A tyrosine on one of the target's strands marks the site, offering a broad aromatic face to anything that lies against it. Nearby, leucines, valines and a proline form a nonpolar patch, which gives way to a polar stretch of threonine, serine and lysine. The target is an mRNA interferase from Paenibacillus sophorae, and the sequence used may be just one domain of it. All the structures and changes in binding described here come from computation, not from experiment.

Target sequence: MAAILEKSEAVANKIVKKYEIWLVEMPPRMGSEQGGVRPAIIVQNAKGNIHSPTVLVAPITTSKTKANIPTHVFLSADEVGVAADSTVLAEQTLRVDRGRMRYKLVNDIPDYKKREVMRAIVIAYGVDEAI

The starting design is a 73-residue minibinder: HLTLAQLEERYNEVKAFSEWVSIAFEEQMEDAKQDGASEEELQRMLREFEAKQAKFQAEMAEYERLMAEARAQ

A model of the two together, with the target as the first chain:
Amino acid sequence: MAAILEKSEAVANKIVKKYEIWLVEMPPRMGSEQGGVRPAIIVQNAKGNIHSPTVLVAPITTSKTKANIPTHVFLSADEVGVAADSTVLAEQTLRVDRGRMRYKLVNDIPDYKKREVMRAIVIAYGVDEAI
Amino acid sequence: HLTLAQLEERYNEVKAFSEWVSIAFEEQMEDAKQDGASEEELQRMLREFEAKQAKFQAEMAEYERLMAEARAQ
């Protein structure tokens, strides 16, 4: 009975899906980075989201970003339900422990934005570059 | 009627969204200062942020009241 309850508690409430936006407790930071809680979008595949102890996330910022950066994806507050117009920084994708996922803020985004996020990730990882 | 667990979830969602708005405000304020924004513009941004935060605090206070009522049951 105790072992079953411990297993249930350990698994509880950290199920994530690709393209959800979460408030994430970032790992310890260096340099000008700030620790603490930051918004991020899930970019990990479905099997990873089910089985991995970690989650791949791309941070989201409302800071001004340079125009025409191919790894940046604009999210309109009106269309996506984010707190303010924001930018996904696909080149800053990082791995965080599943326990760092604090709260889901946005359950889903429009399909055309999913495609923009995927393209930004492909570019950030150089997938379409010659070997 | 919402259960205590549902009220707690709603409270935490508002709190998390308020934290997101605060992160956004800090970033936008820093950008504006680096861009040389006037004192008037910075004060306008602060007033808008404070208005948003007051709304979230009122919402959280209402959930706190409802949770206290549910606990008294």
């Amino acid at each position: 009975m105790a072992a079953i309850l411990e297993k249930s508690e350990a698994v509880a409430n950290k199920i994530v899906k690709k393209y959800e936006i979460w408030l994430v407790e970032m790992p310890p930071r260096m340099g000008s980075e700030q620790g603490g809680v930051r918004p991020a979008i899930i970019v990990q595949n479905a099997k990873g989201n089910i089985h991995s102890p970690t989650v791949l996330v791309a941070p989201i910022t409302t800071s001004k970003t340079k125009a025409n950066i191919p790894t940046h994806v604009f999210l309109s507050a009106d269309e996506v339900g984010v707190a303010a117009d924001s930018t996904v920084l696909a080149e800053q994708t990082l791995r965080v422990d599943r326990g760092r996922m604090r709260y889901k803020l946005v359950n889903d985004i429009p399909d055309y934005k999913k495609r923009e996020v995927m393209r930004a990730i492909v570019i950030a990882y150089g997938v379409d570059e010659a070997i | 009627h919402l259960t205590l667990a549902q009220l707690e979830e709603r409270y935490n969602e508002v709190k998390a969204f308020s934290e997101w708005v605060s992160i956004a405000f800090e970033e936008q304020m820093e950008d504006a200062k680096q861009d040389g924004a006037s004192e008037e513009e910075l004060q306008r941004m602060l007033r808008e942020f404070e208005a948003k935060q007051a709304k979230f605090q009122a919402e959280m206070a209402e959930y706190e009241r409802l949770m206290a009522e549910a606990r008294a049951q």

The binder meets the target with its first helix. Its Asn12 and Ala16 lie against that tyrosine, Tyr103, while its Phe17, Trp20 and Ile23 cover the nonpolar patch. Further along, binder residues Ala24, Glu27, Gln28, Asp31 and Asp35 follow the target from Thr61 to Lys64, with Glu27 also forming a salt bridge to the target's Arg38. Each mutant is made from the working design, the best so far, and compared with it.

We begin with E13F, which replaces a binder glutamate that has no steady contact with the target. The mutant is predicted to bind far better and becomes the working design. Phe13 packs against the target's Tyr103 and Leu105 and makes a backbone hydrogen bond with Tyr103, while the binder's Trp20 gains contact with target Leu23. The ring probably covers nonpolar surface that a charged side chain could not use.

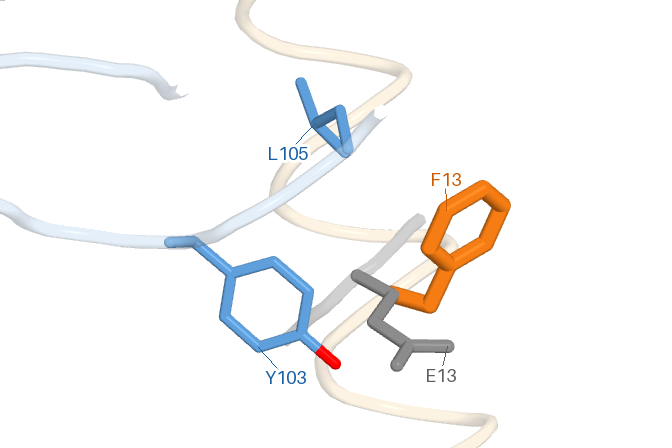
E13F beside target Tyr103 and Leu105, with the old side chain in gray, the new one in orange and the target's residues in blue. Only one of the repeated predictions is pictured each time, with dashes for its possible hydrogen bonds; the text goes by what most predictions agree on, which may be fewer bonds.

D35L puts leucine at the polar end of the interface, where the binder's Asp35 forms a salt bridge with the target's Lys64. Predicted binding is worse, so aspartate stays. Leu35 finds no steady partner on the target. It seems that a greasy side chain is a poor substitute for a polar one beside this lysine.

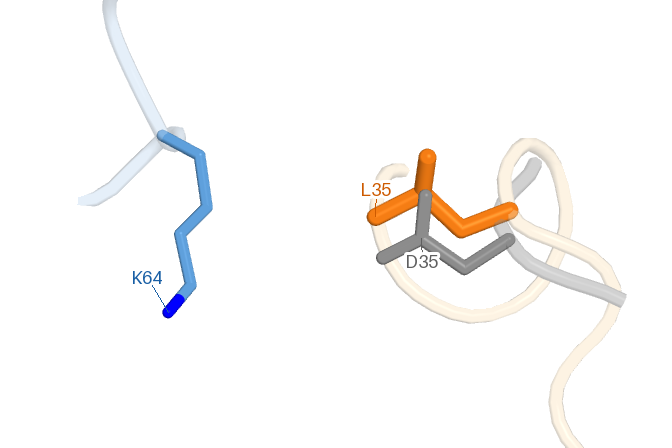
D35L, shown with the target's Lys64.

In E19L, the residue replaced is a binder glutamate resting on the target's Leu23. This mutant is predicted to bind better, and the mutation is carried forward alongside E13F. Leu19 touches the same target leucine, so the gain likely comes from a closer chemical match: hydrocarbon now meets hydrocarbon, with no carboxylate that needs to stay hydrated.

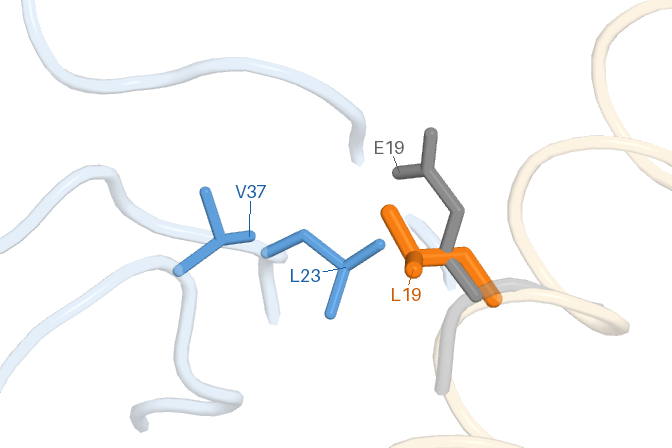
E19L near Leu23 and Val37 of the target.

W20Y exchanges one aromatic for another in the middle of the patch, where the binder's Trp20 touches target Ile21, Leu23, Pro39, Val82, Ala83, Leu105 and Val106. The result is predicted to bind far worse and is set aside. Tyr20 adds a hydrogen bond to the backbone of target Ala83 but no longer reaches Ile21 or Val106, and the binder's Ile23 loses target Pro39. A hydrogen bond apparently cannot replace the nonpolar coverage of the larger indole ring.

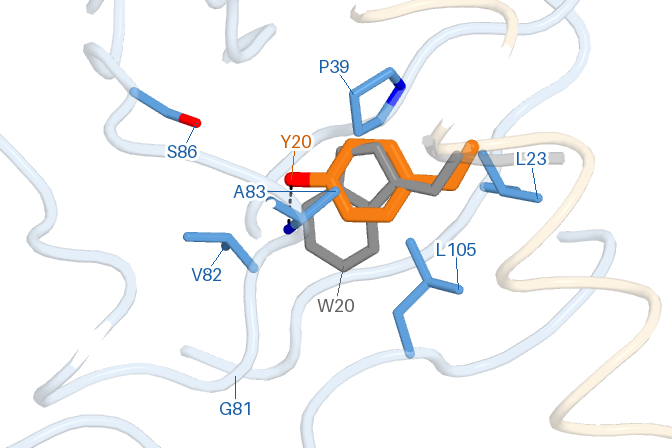
W20Y among target residues including Leu23, Pro39, Val82, Ala83 and Leu105.

A16K introduces a long, charged side chain where the binder's small Ala16 lies against target Tyr103. Binding is predicted to be far worse, and the mutation is dropped. Lys16 still touches the tyrosine, but the binder's Phe17 loses target Leu105 and its Ile23 loses target Pro39. A flexible chain ending in a charge is probably ill suited to this largely nonpolar corner.

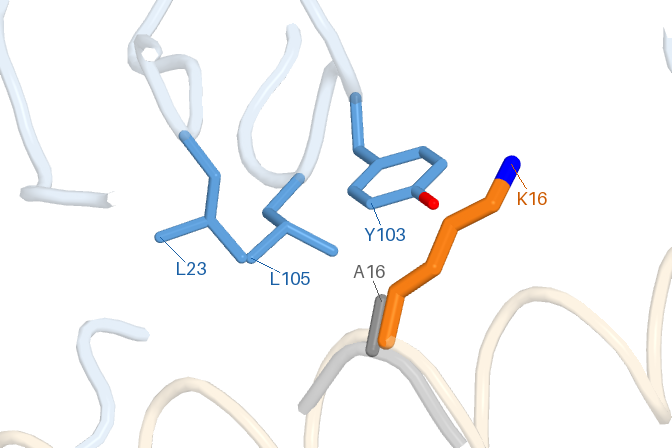
A16K with the target's Leu23, Tyr103 and Leu105.

Next door, F17E swaps an acid for the binder ring that packs against target Val82, Ala83 and Leu105. This mutant is predicted to bind worse, so Phe17 remains. Glu17 only grazes Leu105. The binder's Ala16 and Leu19 pick up contacts, but its Trp20 loses target Val106, its Ala24 loses a backbone hydrogen bond with target Thr62, and its Glu27 loses the salt bridge to target Arg38. The phenylalanine may help seat the whole helix as well as cover its own spot.

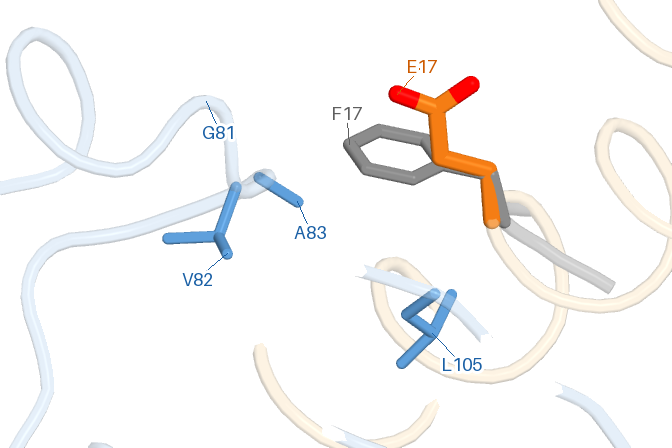
F17E alongside target Gly81, Val82, Ala83 and Leu105.

F13V keeps binder position 13 hydrophobic but shrinks the side chain that rests on target Leu105. The prediction is for far worse binding, and the working design keeps its phenylalanine. Val13 makes no steady contact, and the binder's Trp20 loses the target's Leu23 and Val106. Valine is presumably too short to do the ring's job.

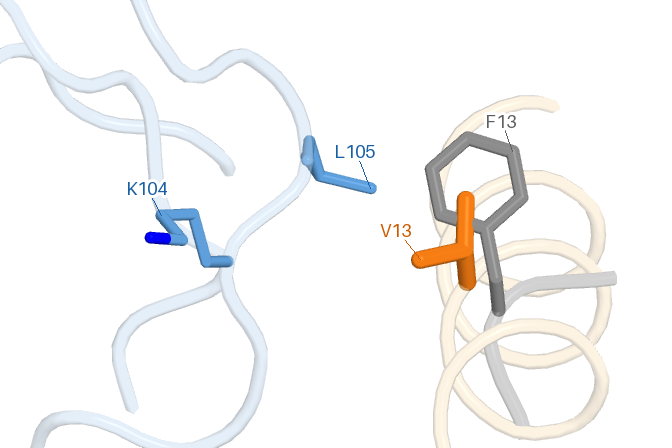
F13V next to Lys104 and Leu105 of the target.

A24W places a bulky ring where the binder's Ala24 touches target Thr62 and makes a backbone hydrogen bond with it. The mutant is predicted to bind worse and is not kept. Trp24 reaches widely, to target Pro39, Ile60, Thr62, Val82, Ala83, Ala84 and Ser86, yet the hydrogen bond is gone. The binder's Phe17 also loses target Leu105, and its Ile23 trades target Pro39 for Arg38. The added bulk likely disturbs a close fit, costing more than the extra contact returns.

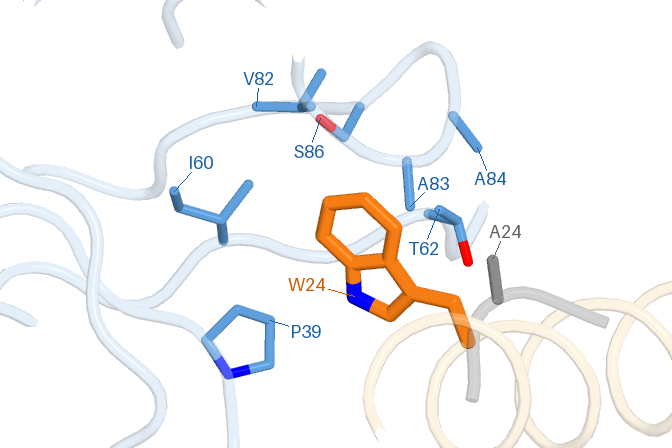
A24W surrounded by target residues including Pro39, Ile60, Thr62 and Ala83.

I23V trims a single carbon from the binder's Ile23, which leans on the target's Pro39. Small as the mutation is, predicted binding is far worse, and isoleucine stays. Val23 touches target Arg38 instead, and the binder's Phe17 loses target Leu105. The longer side chain may fill the edge of the patch more snugly, though these contacts do not fully explain so large an effect.

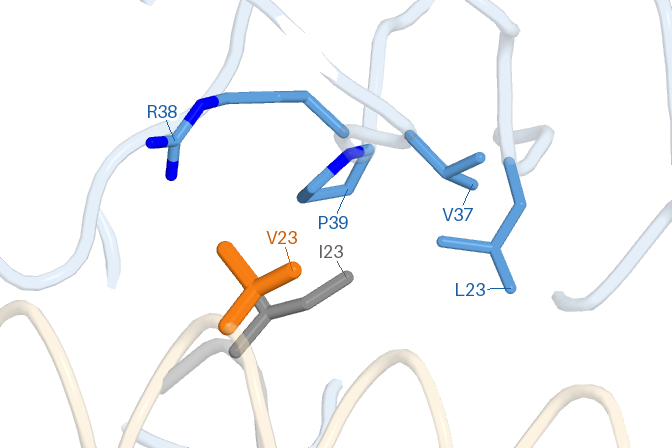
I23V with target Leu23, Val37, Arg38 and Pro39.

A16Y returns to the binder alanine facing target Tyr103, this time with an aromatic ring. It is predicted to bind better and joins E13F and E19L in the working design. Tyr16 keeps the contact with Tyr103 and extends to the target's Leu23, although the binder's Ile23 loses target Pro39. Evidently there is room here, and a flat, uncharged ring probably uses it in a way that lysine cannot.

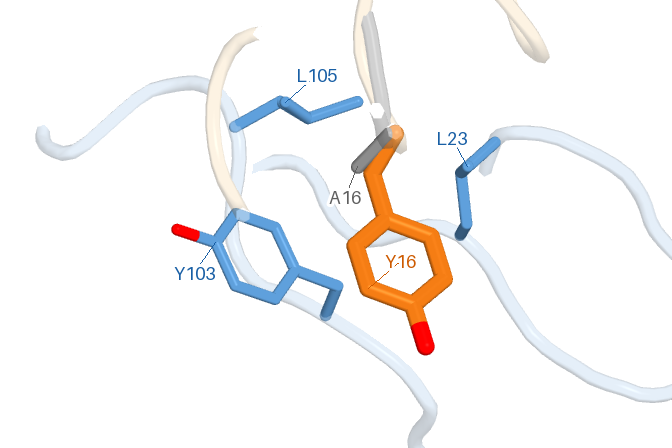
A16Y beside the target's Leu23, Tyr103 and Leu105.

Y16I replaces that new tyrosine, which spans target Leu23 and Tyr103, with a branched aliphatic residue. The mutant is predicted to bind far worse, so Tyr16 is retained. Ile16 touches only Tyr103. The binder's Asn12 loses that same target residue, and its Phe13 loses both the backbone hydrogen bond and its contact with target Leu105. Shape and reach seem to matter here beyond hydrophobicity alone.

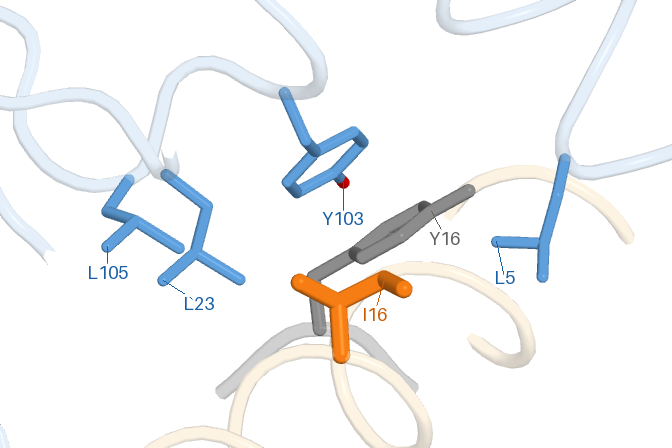
Y16I with Leu5, Leu23, Tyr103 and Leu105 of the target.

A24K puts lysine in place of the binder alanine that packs and hydrogen-bonds against target Thr62. Far worse binding is predicted, and the alanine remains. No reliable arrangement of the complex emerges, so there are no new contacts to interpret. Taken with the tryptophan mutant, this suggests that the position favors a small side chain, and the charge may add a further cost.

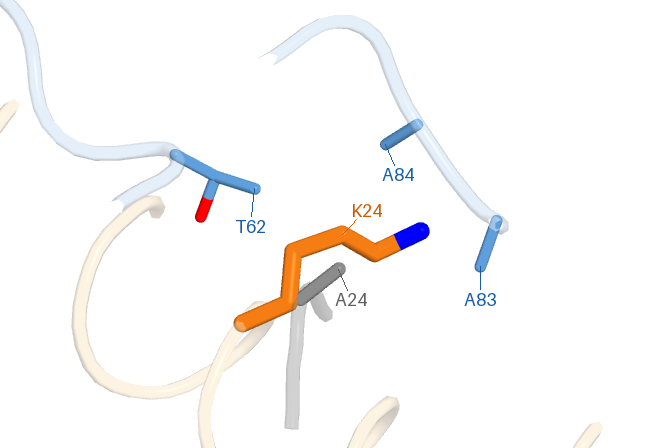
A24K near target Thr62, Ala83 and Ala84.

F13M offers a long, flexible hydrophobe in place of the binder's Phe13, which packs on target Leu105 and makes a backbone hydrogen bond with target Tyr103. This mutant is predicted to bind far worse and is discarded. Met13 preserves the hydrogen bond but not the packing, and the binder's Trp20 loses target Leu23. Since neither valine nor methionine substitutes, the broad, rigid ring is probably what counts.

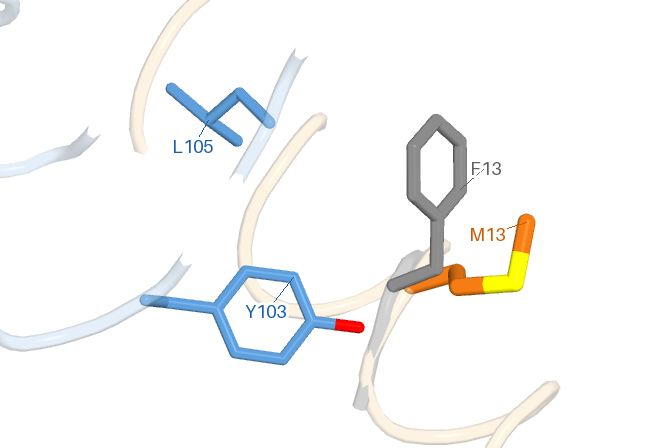
F13M against the target's Tyr103 and Leu105.

D35N removes the charge from the binder's Asp35, which in the present working design only brushes target Lys64. The mutant is predicted to bind about as well, and the working design is unchanged. Asn35 has no steady contact with the target. The charge therefore seems dispensable in this setting, and the earlier leucine may have suffered more from being nonpolar, although it was tried in a different background.

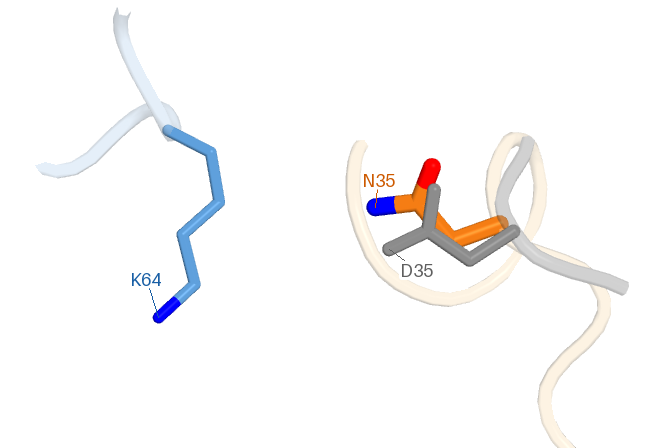
D35N, shown with target Lys64.

W20Y is now tried with Tyr16 present, while the binder's Trp20 still spans the patch from target Ile21 and Pro39 to Val82 and Val106. Again the mutant is predicted to bind far worse and is rejected. Tyr20 misses target Ile21, Val82 and Val106, and the binder shifts. Its Tyr16 leaves target Leu23 for Val37 and Arg102, its Phe17 loses target Ala83, and its Phe13 loses the backbone hydrogen bond. The indole appears to hold the helix in position, a role the neighboring rings cannot take over.

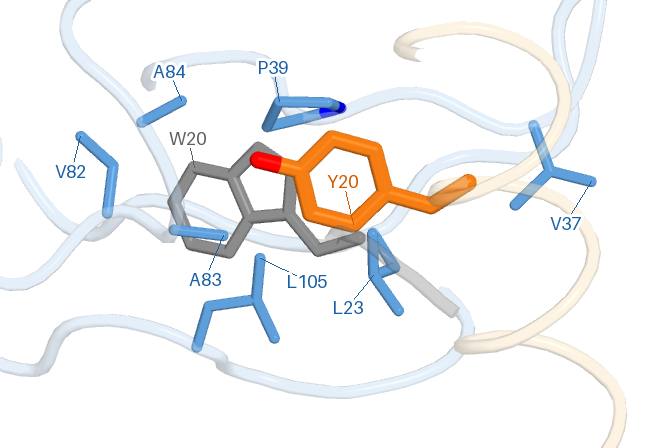
W20Y amid target residues including Leu23, Val37, Pro39, Ala83 and Leu105.

D35E lengthens the binder aspartate that lies just within reach of target Lys64. Predicted binding is essentially unchanged, so Asp35 stays. Glu35 does pack against the lysine and forms a salt bridge with it. Such a pair at the rim of an interface often gains little, probably because water already satisfies both charges.

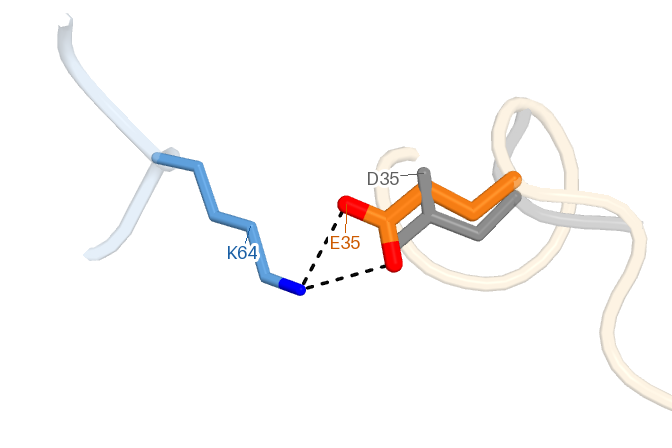
D35E beside the target's Lys64.

W20R substitutes another large side chain, a charged one, for the binder tryptophan lying across target Leu23, Pro39, Leu105 and their nonpolar neighbors. It is predicted to bind far worse, and Trp20 is kept. The complex has no trustworthy modelled arrangement, so any reason is tentative, but arginine would bring a strongly hydrated group into the middle of a hydrophobic surface.

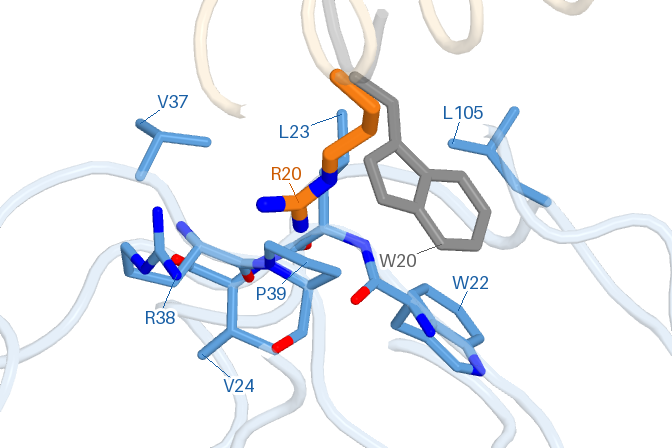
W20R laid onto the earlier design's pose, with target residues including Leu23, Val37, Arg38, Pro39 and Leu105.

The best design overall carries E13F, A16Y and E19L. It is predicted to bind far better than the starting design, and its interface is modelled with confidence.

Final sequence: HLTLAQLEERYNFVKYFSLWVSIAFEEQMEDAKQDGASEEELQRMLREFEAKQAKFQAEMAEYERLMAEARAQ

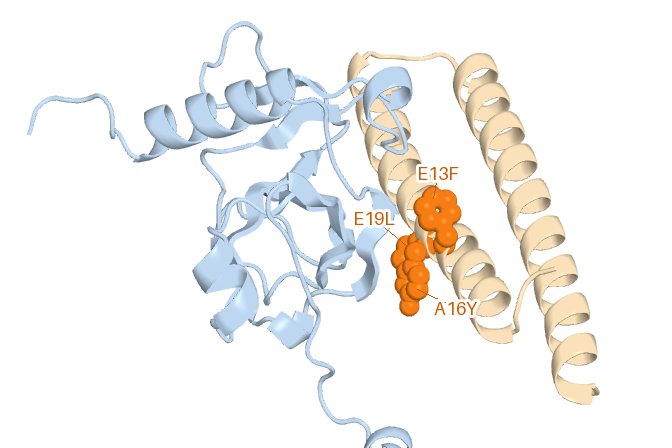
The whole final complex, with the target in pale blue, the binder in pale orange and the side chains that differ from the start as orange spheres.

What the predictions favor against this target is a helix with a broad, aromatic face over the nonpolar patch. Tryptophan at binder position 20 is its center. Around it they favor phenylalanine at 13 against target Leu105, tyrosine at 16 between target Leu23 and Tyr103, and phenylalanine at 17 against target Ala83 and Leu105. Leucine at binder position 19 and isoleucine at 23 line the edge, by the target's Leu23 and Val37, and a small alanine at 24 lets the helix lie close to target Thr62.

At the polar end, the binder's Glu27 engages target Arg38, Thr61 and Thr62, and its Asp31 meets target Ser63 and Lys64, though neither was mutated to test its worth. Binder position 35 appears content with a polar residue, charged or not. The predictions argue against putting charges on the nonpolar patch, exchanging its rings for smaller or aliphatic side chains, shortening the binder's Ile23, crowding position 24, or placing leucine at 35.